# Substitutions in a minibinder against an NlpC/P60 domain-containing protein

The target was an NlpC/P60 domain-containing protein, and the sequence used may represent a single domain of it.

Target sequence: MTDNTGAAVARAAEALVGVPFRLHGRDPRIGLDCIGLVAAALRGAGRKVDPPAGYGLRNRDPADPDAIARRCALLPARGPVRGGDILMVRPGPAQMHLLVCAGPDRFIHAHAGLRRVVAMPGPMPWPILRQWRPAEKD

The site combined strands bearing histidine, arginine and nonpolar side chains with loops rich in proline and glycine. The binder was a helical miniprotein of 76 residues.

Starting binder sequence: SLLSFLYGFLYDIEMVRILMGKKETKKYVKENGMEEKLKEVKEFLENFETDDPELKEVAEATLKSIKKILKIMEEN

All structures and binding outcomes here were computed, and none was measured.

In the starting model, the binder's first helix made most of the contacts, running from target P121 and P123, past target H97 and H111, to target L23. Binder Y28 in the second helix rested on target P93, and binder E57 in the fourth paired with target R116. Each step altered the working design, meaning the best design up to that point, and was judged against it.

## Step 1: S4L

Under S4L, the predicted interface became far weaker. Binder S4, early in the first helix, had hydrogen-bonded to the backbone of target P123. Leucine has no hydroxyl to offer that backbone and needs more room, either of which could explain why the variant had no reliable pose.

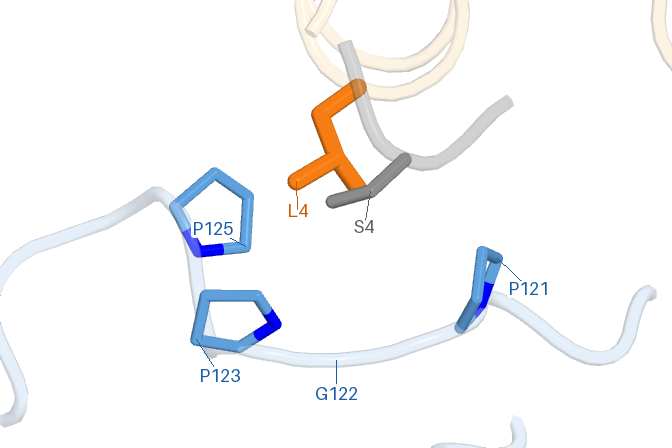
Binder S4L near target P121, G122, P123 and P125, with the old side chain in gray, the new one in orange and target residues in blue. Each close-up shows one of several predicted models, with close polar atoms joined by dashes; the text follows the consensus of the predictions, so the two can differ.

## Step 2: S4L and V16I

In predicted binding, the variant with S4L and V16I was severely impaired. Binder V16, late in the first helix, had only grazed target Q95. A slightly larger isoleucine there evidently did not make up for replacing the serine, and the binder's placement was again uncertain.

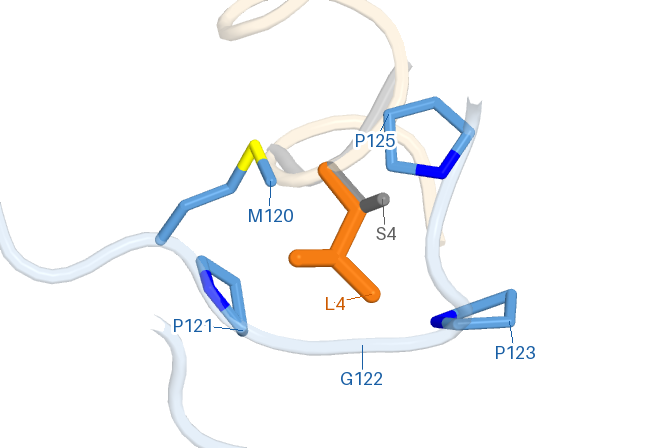
Binder S4L, superimposed on the earlier pose, beside target M120, P121, P123 and P125.

## Step 3: Y11T and E57P

Together, Y11T and E57P pushed predicted binding sharply downward, leaving no dependable model of the complex. Binder Y11, midway along the first helix, had lain against target P91, H97, H111 and W126 and hydrogen-bonded to H97. Threonine was probably too short to fill that space. Proline removed the charge behind the salt bridge from binder E57 to target R116 and may also have disturbed the fourth helix. The two effects could not be separated.

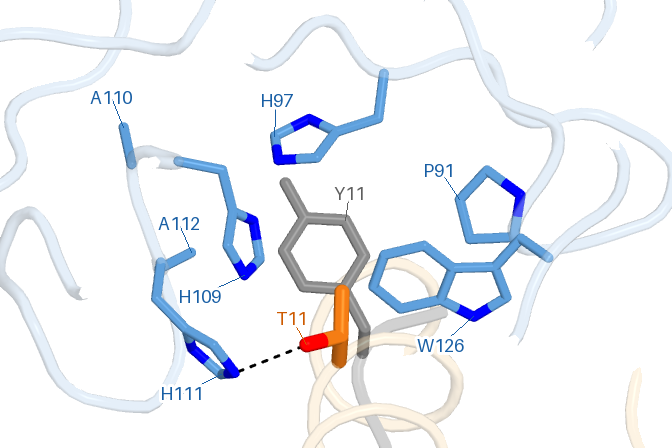
Binder Y11T among target P91, H97, H111 and W126.

## Step 4: Y7V

The Y7V variant showed greatly reduced predicted binding. Binder Y7, one helical turn before Y11, had covered target L114, V118, M120 and P121 and shared a backbone hydrogen bond with target H111. With valine, no convincing pose emerged. Nonpolar character alone seemed insufficient, perhaps because a short, branched side chain could not span this patch as a ring did.

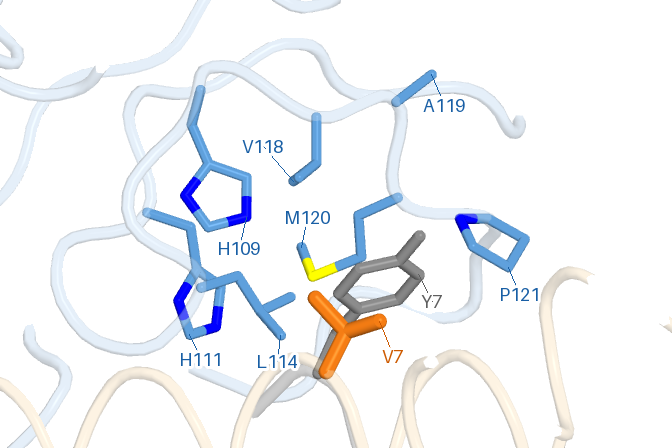
Binder Y7V, overlaid on the earlier pose, with target H111, L114, V118, M120 and P121.

## Step 5: Y7H and E14M

Placed in the working design, Y7H and E14M appeared unfavorable to predicted binding. Binder H7 kept the backbone hydrogen bond with target H111 and still met target V118 and M120, but lost target L114 and P121. Farther along the helix, binder M14 lay against target G113 as the glutamate had. The smaller, more polar ring plausibly covered the nonpolar patch less well, although the methionine may have shared the blame.

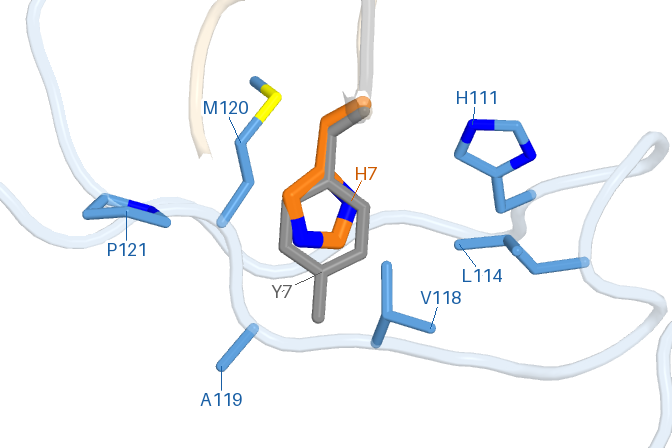
Binder Y7H beside target H111, L114, V118, M120 and P121.

## Step 6: G8I and Y11L

With G8I and Y11L, the modelled interface became weaker, and the pose was uncertain. Binder G8 had sat on the first helix in slight contact with target P125 and W126, where isoleucine may have been too bulky. Leucine at binder position 11 stayed hydrophobic but lacked the flat ring and the hydroxyl for bonding to target H97. Either substitution could have caused the decline.

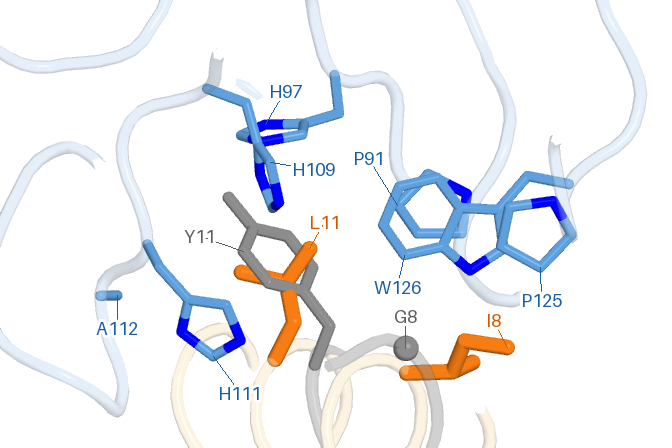
Binder Y11L and G8I with target P91, H97, H111, P125 and W126.

## Step 7: Y7N and G8R

For Y7N with G8R, computed binding was badly impaired. Asparagine offered little surface to the patch around target M120, while arginine put a long, charged chain where binder G8 had approached target P125 and W126. Lost packing and crowding were both plausible, but there was no trustworthy pose to distinguish them.

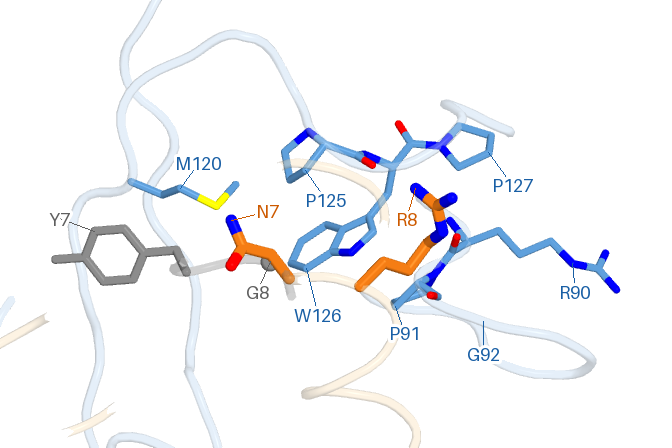
Binder Y7N and G8R, superimposed on the earlier pose, near target P91, M120, P125 and W126.

## Step 8: Y11N and M15F

Y11N and M15F drove expected binding steeply downward, and the binder could not be placed with confidence. Asparagine can form hydrogen bonds, but probably lacked the reach of binder Y11 toward target H97 and W126. Binder M15, a turn later, had only brushed target Q95 and A112. A ring there did not rescue the variant, though its own effect remained unknown.

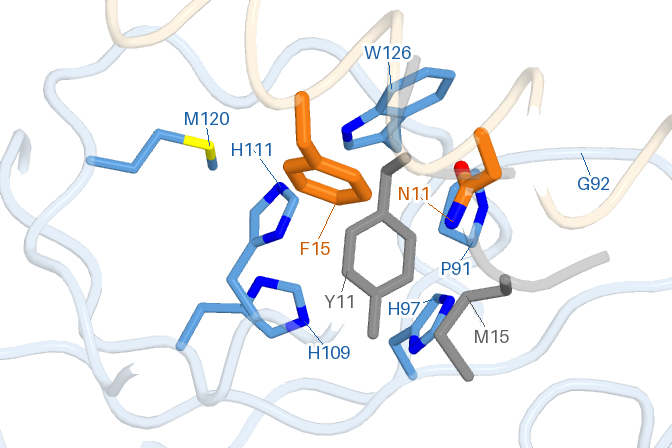
Binder Y11N and M15F near target P91, H97, H111 and W126.

## Step 9: Y7R and V16A

The variant carrying Y7R and V16A showed much poorer predicted binding and no well-defined pose. Arginine had ample length, but would have brought a charge to the nonpolar surface of target L114, V118 and M120. That seemed a likelier cause than trimming binder V16, with its faint contact to target Q95, although neither substitution was tested alone.

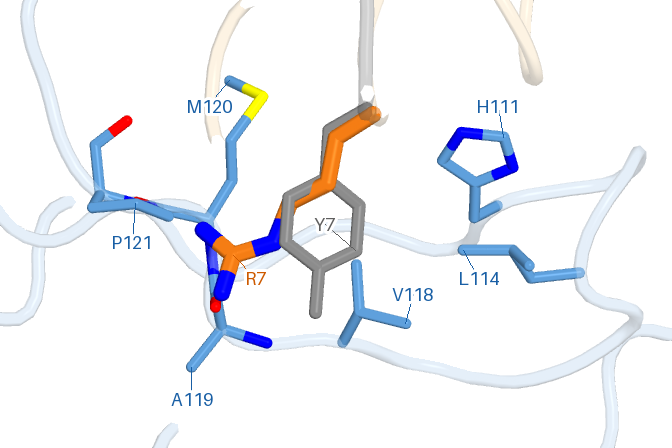
Binder Y7R, overlaid on the earlier pose, against target H111, L114, V118 and M120.

## Step 10: Y7L and E57Q

In the working design, Y7L with E57Q looked highly unfavorable to computed binding, and the pose was unresolved. Leucine replaced the broad ring over target M120 and P121 with a smaller aliphatic group, and neutral glutamine could not form a salt bridge with target R116. Both losses may have mattered. The starting sequence remained the working design.

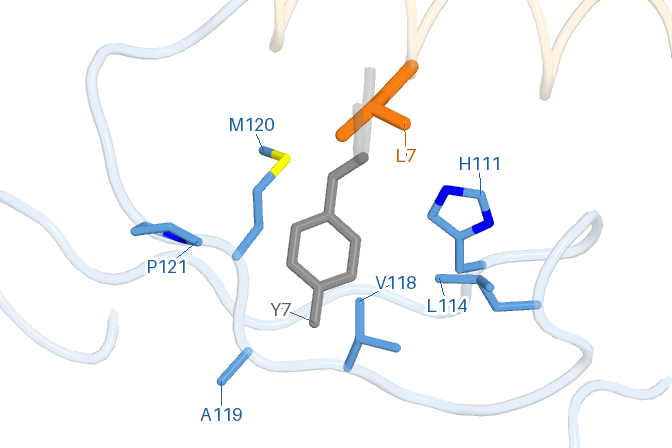
Binder Y7L, superimposed on the earlier pose, with target H111, L114, M120 and P121.

## Step 11: M20Y

Under M20Y, the predicted interface became stronger. Binder M20, in the loop after the first helix, had made no consistent contact with the target, whereas tyrosine just reached target R58. A tyrosine can meet arginine through its ring or its hydroxyl, but so light a contact explained the gain only tentatively. M20Y was carried forward.

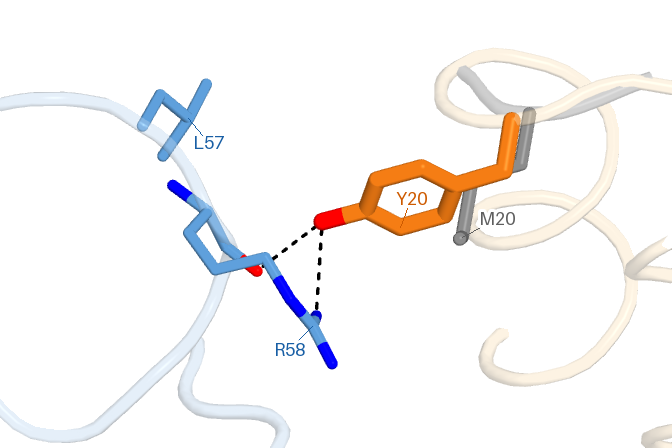
Binder M20Y near target L57 and R58.

## Step 12: Y20F

As for predicted binding, the Y20F variant was impaired. Phenylalanine kept the ring and dropped only the hydroxyl, and the light contact with target R58 disappeared. This suggested that the polar tip of binder Y20 contributed something a ring alone did not. The working design kept tyrosine.

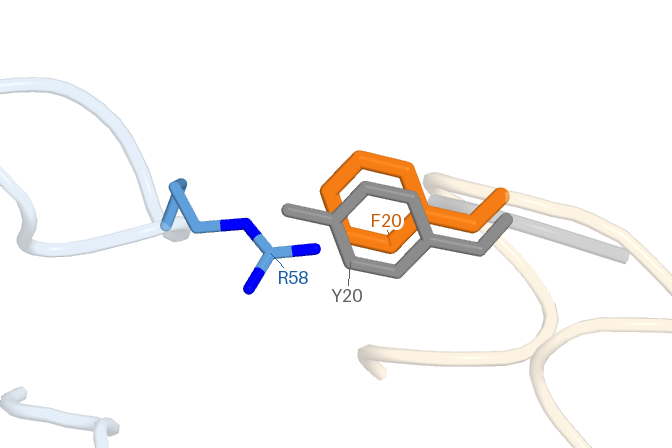
Binder Y20F with target R58.

## Step 13: S1L and Y11M

S1L and Y11M sent modelled binding far downward, with no credible pose. Binder S1, at the chain's beginning, had merely skimmed target G122 and P123. The likelier cause was therefore the loss of binder Y11, since flexible methionine offered neither a ring for target W126 nor a hydroxyl for target H97. A contribution from S1L could not be excluded.

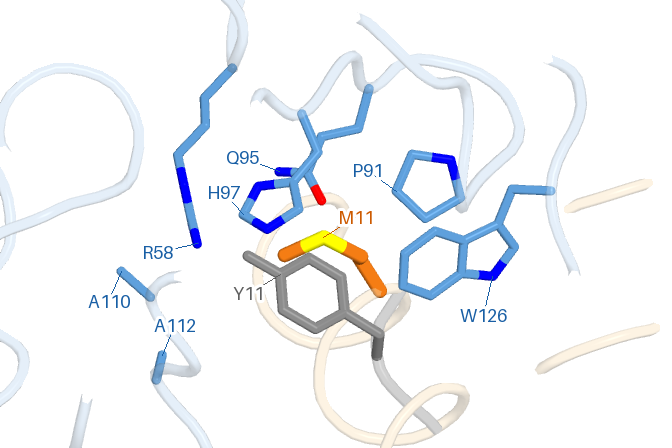
Binder Y11M among target P91, Q95, H97, A112 and W126.

## Step 14: L19Q and S65A

The variant with L19Q and S65A showed improved predicted binding. At the end of the first helix, binder Q19 kept leucine's contact with target L23 and also reached target L57. A longer side chain with a polar end may have suited this edge of the site. Binder position 65, in the fourth helix, had no lasting target contact before or after, though alanine generally favors helices more than serine does.

Elsewhere, binder Y7 gained packing against target H111, and binder L10 against target H111 and G113. Binder D12 lost its packing with target G92, as did binder I18 with target A112. The helix seemed to have settled differently, which could not be credited to one substitution. Both were carried forward.

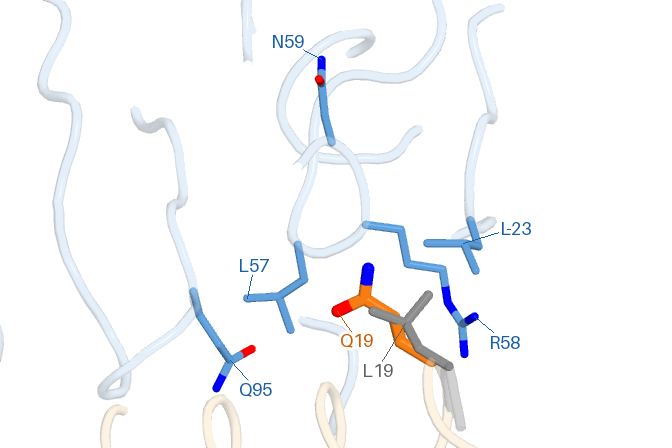
Binder L19Q near target L23, L57, R58 and Q95.

## Step 15: I18V and Y20Q

Introduced into the working design, I18V and Y20Q appeared strongly unfavorable to predicted binding. Binder I18, late in the first helix, had lightly touched target L23, A112 and R115, and valine settled against L23. Binder Q20 lost the tyrosine's glancing contacts with target R58 and A94.

The packing newly gained by binder Y7 and L10 also vanished. A backbone hydrogen bond between binder G8 and target W126 and renewed contact between binder D12 and target G92 apparently did not compensate. The result fitted a preference for tyrosine at position 20, but I18V may also have hurt.

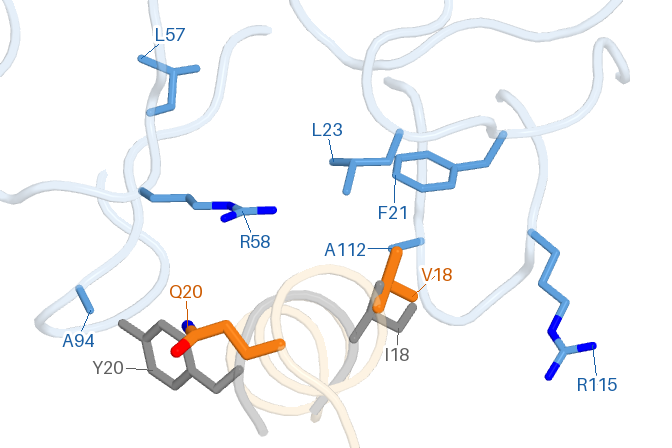
Binder I18V and Y20Q with target L23, R58, A94, A112 and R115.

## Step 16: D12N and T25I

With D12N and T25I, the computed interface became stronger. In the first helix, binder N12 did what aspartate had done, resting on target P91 and forming backbone and side-chain hydrogen bonds with target Q95. The negative charge thus seemed dispensable. Binder position 25, in the second helix, made no persistent target contact as either residue.

Binder G8 gained a backbone hydrogen bond with target W126, and binder I18 came to rest on target F21. Binder E14 gained packing against target A112 but lost a salt bridge with target R115. Contacts at the substituted positions did not explain the improvement, and neither substitution was isolated. Both entered the working design.

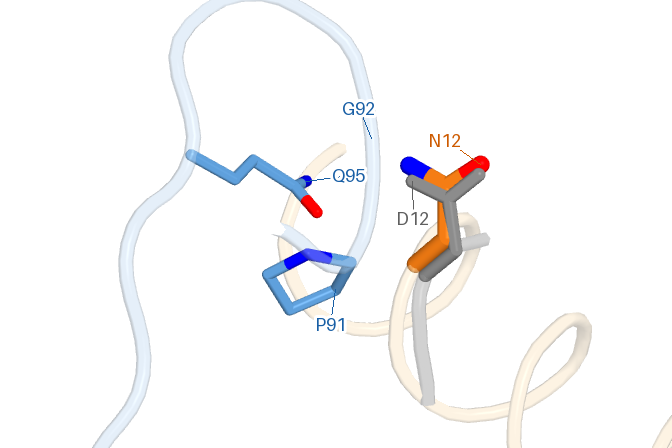
Binder D12N beside target P91, G92 and Q95.

## Step 17: S1W and N12Q

Predicted binding of the variant with S1W and N12Q was heavily impaired. Binder W1 lost serine's faint contact with target P123. Binder Q12 kept target P91 and the backbone hydrogen bond with target Q95 and added target G92, but lost the side-chain bond to Q95. Meanwhile, binder Y7 picked up target V118 and binder E14 lost its packing with target A112. Glutamine's extra methylene may have moved the amide out of position, though the bulky tryptophan could also have contributed.

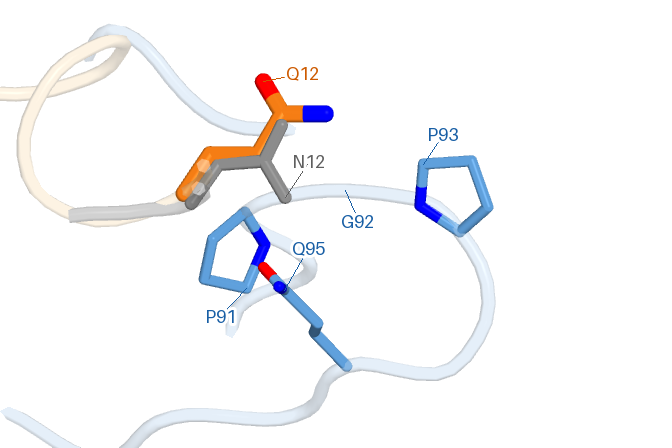
Binder N12Q beside target P91, G92, P93 and Q95.

## Step 18: V58I

V58I moved predicted binding essentially nowhere. Binder V58, in the fourth helix, leaned on target L114, and isoleucine did the same. The contact seemed to tolerate an extra carbon without profiting from it, so valine stayed.

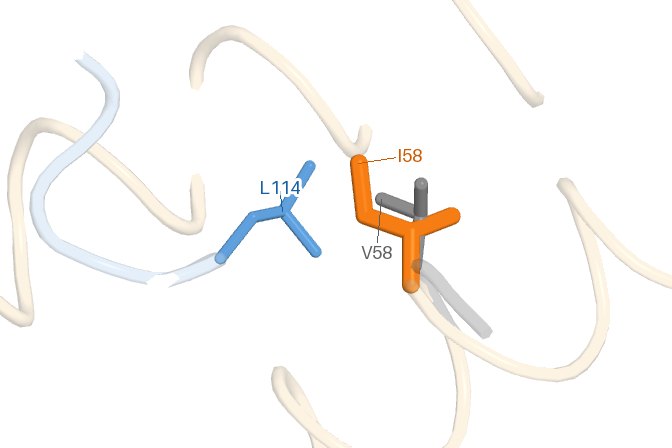
Binder V58I against target L114.

## The design with D12N, L19Q, M20Y, T25I and S65A

The best design overall came from step 16. Its predicted binding was far better than that of the starting design, and its interface was modelled with confidence.

Final binder sequence: SLLSFLYGFLYNIEMVRIQYGKKEIKKYVKENGMEEKLKEVKEFLENFETDDPELKEVAEATLKAIKKILKIMEEN

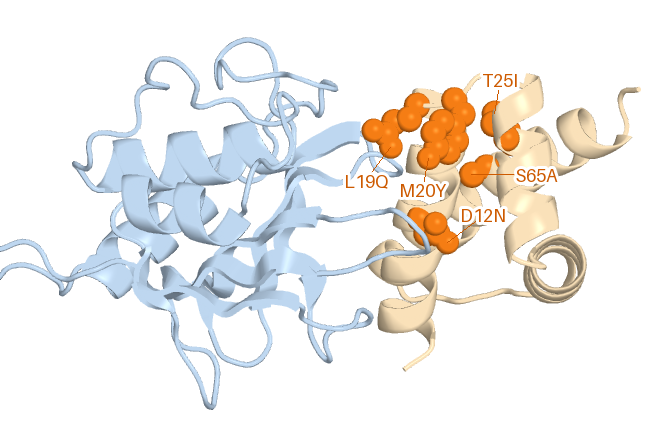
The whole final complex, with the target in pale blue, the binder in pale orange and side chains that differ from the start as orange spheres.

## What the predictions favored

The predictions favored a helix presenting two tyrosines a turn apart. Binder Y7 covered target H111, L114, M120 and P121, while binder Y11 sat among target P91, H97, H111, A112 and W126 and hydrogen-bonded to H97. Every variant replacing either fared worse, whether the newcomer was aliphatic, polar or charged, though only Y7V was tested alone.

Around them, the models favored serine over leucine at binder position 4, facing the backbone of target P123. Paired substitutions gave less direct support for glycine at position 8 beside target W126, and for asparagine rather than the longer glutamine at position 12 beside target Q95. At the edge, binder position 20 did better with tyrosine than with methionine or phenylalanine, and glutamine at position 19 belonged to an improving pair.

Binder Y28 on target P93 and binder E57 with target R116 supplied supporting contacts whose separate worth was untested, and binder position 58 accepted valine or isoleucine against target L114. Binder R17 and K68 lay near the like charge of target R115, a possible repulsion that went unexamined. Overall, the predictions argued against replacing the central tyrosines or adding bulk at binder positions 4, 8 and 12, and favored keeping that core while adjusting its surroundings.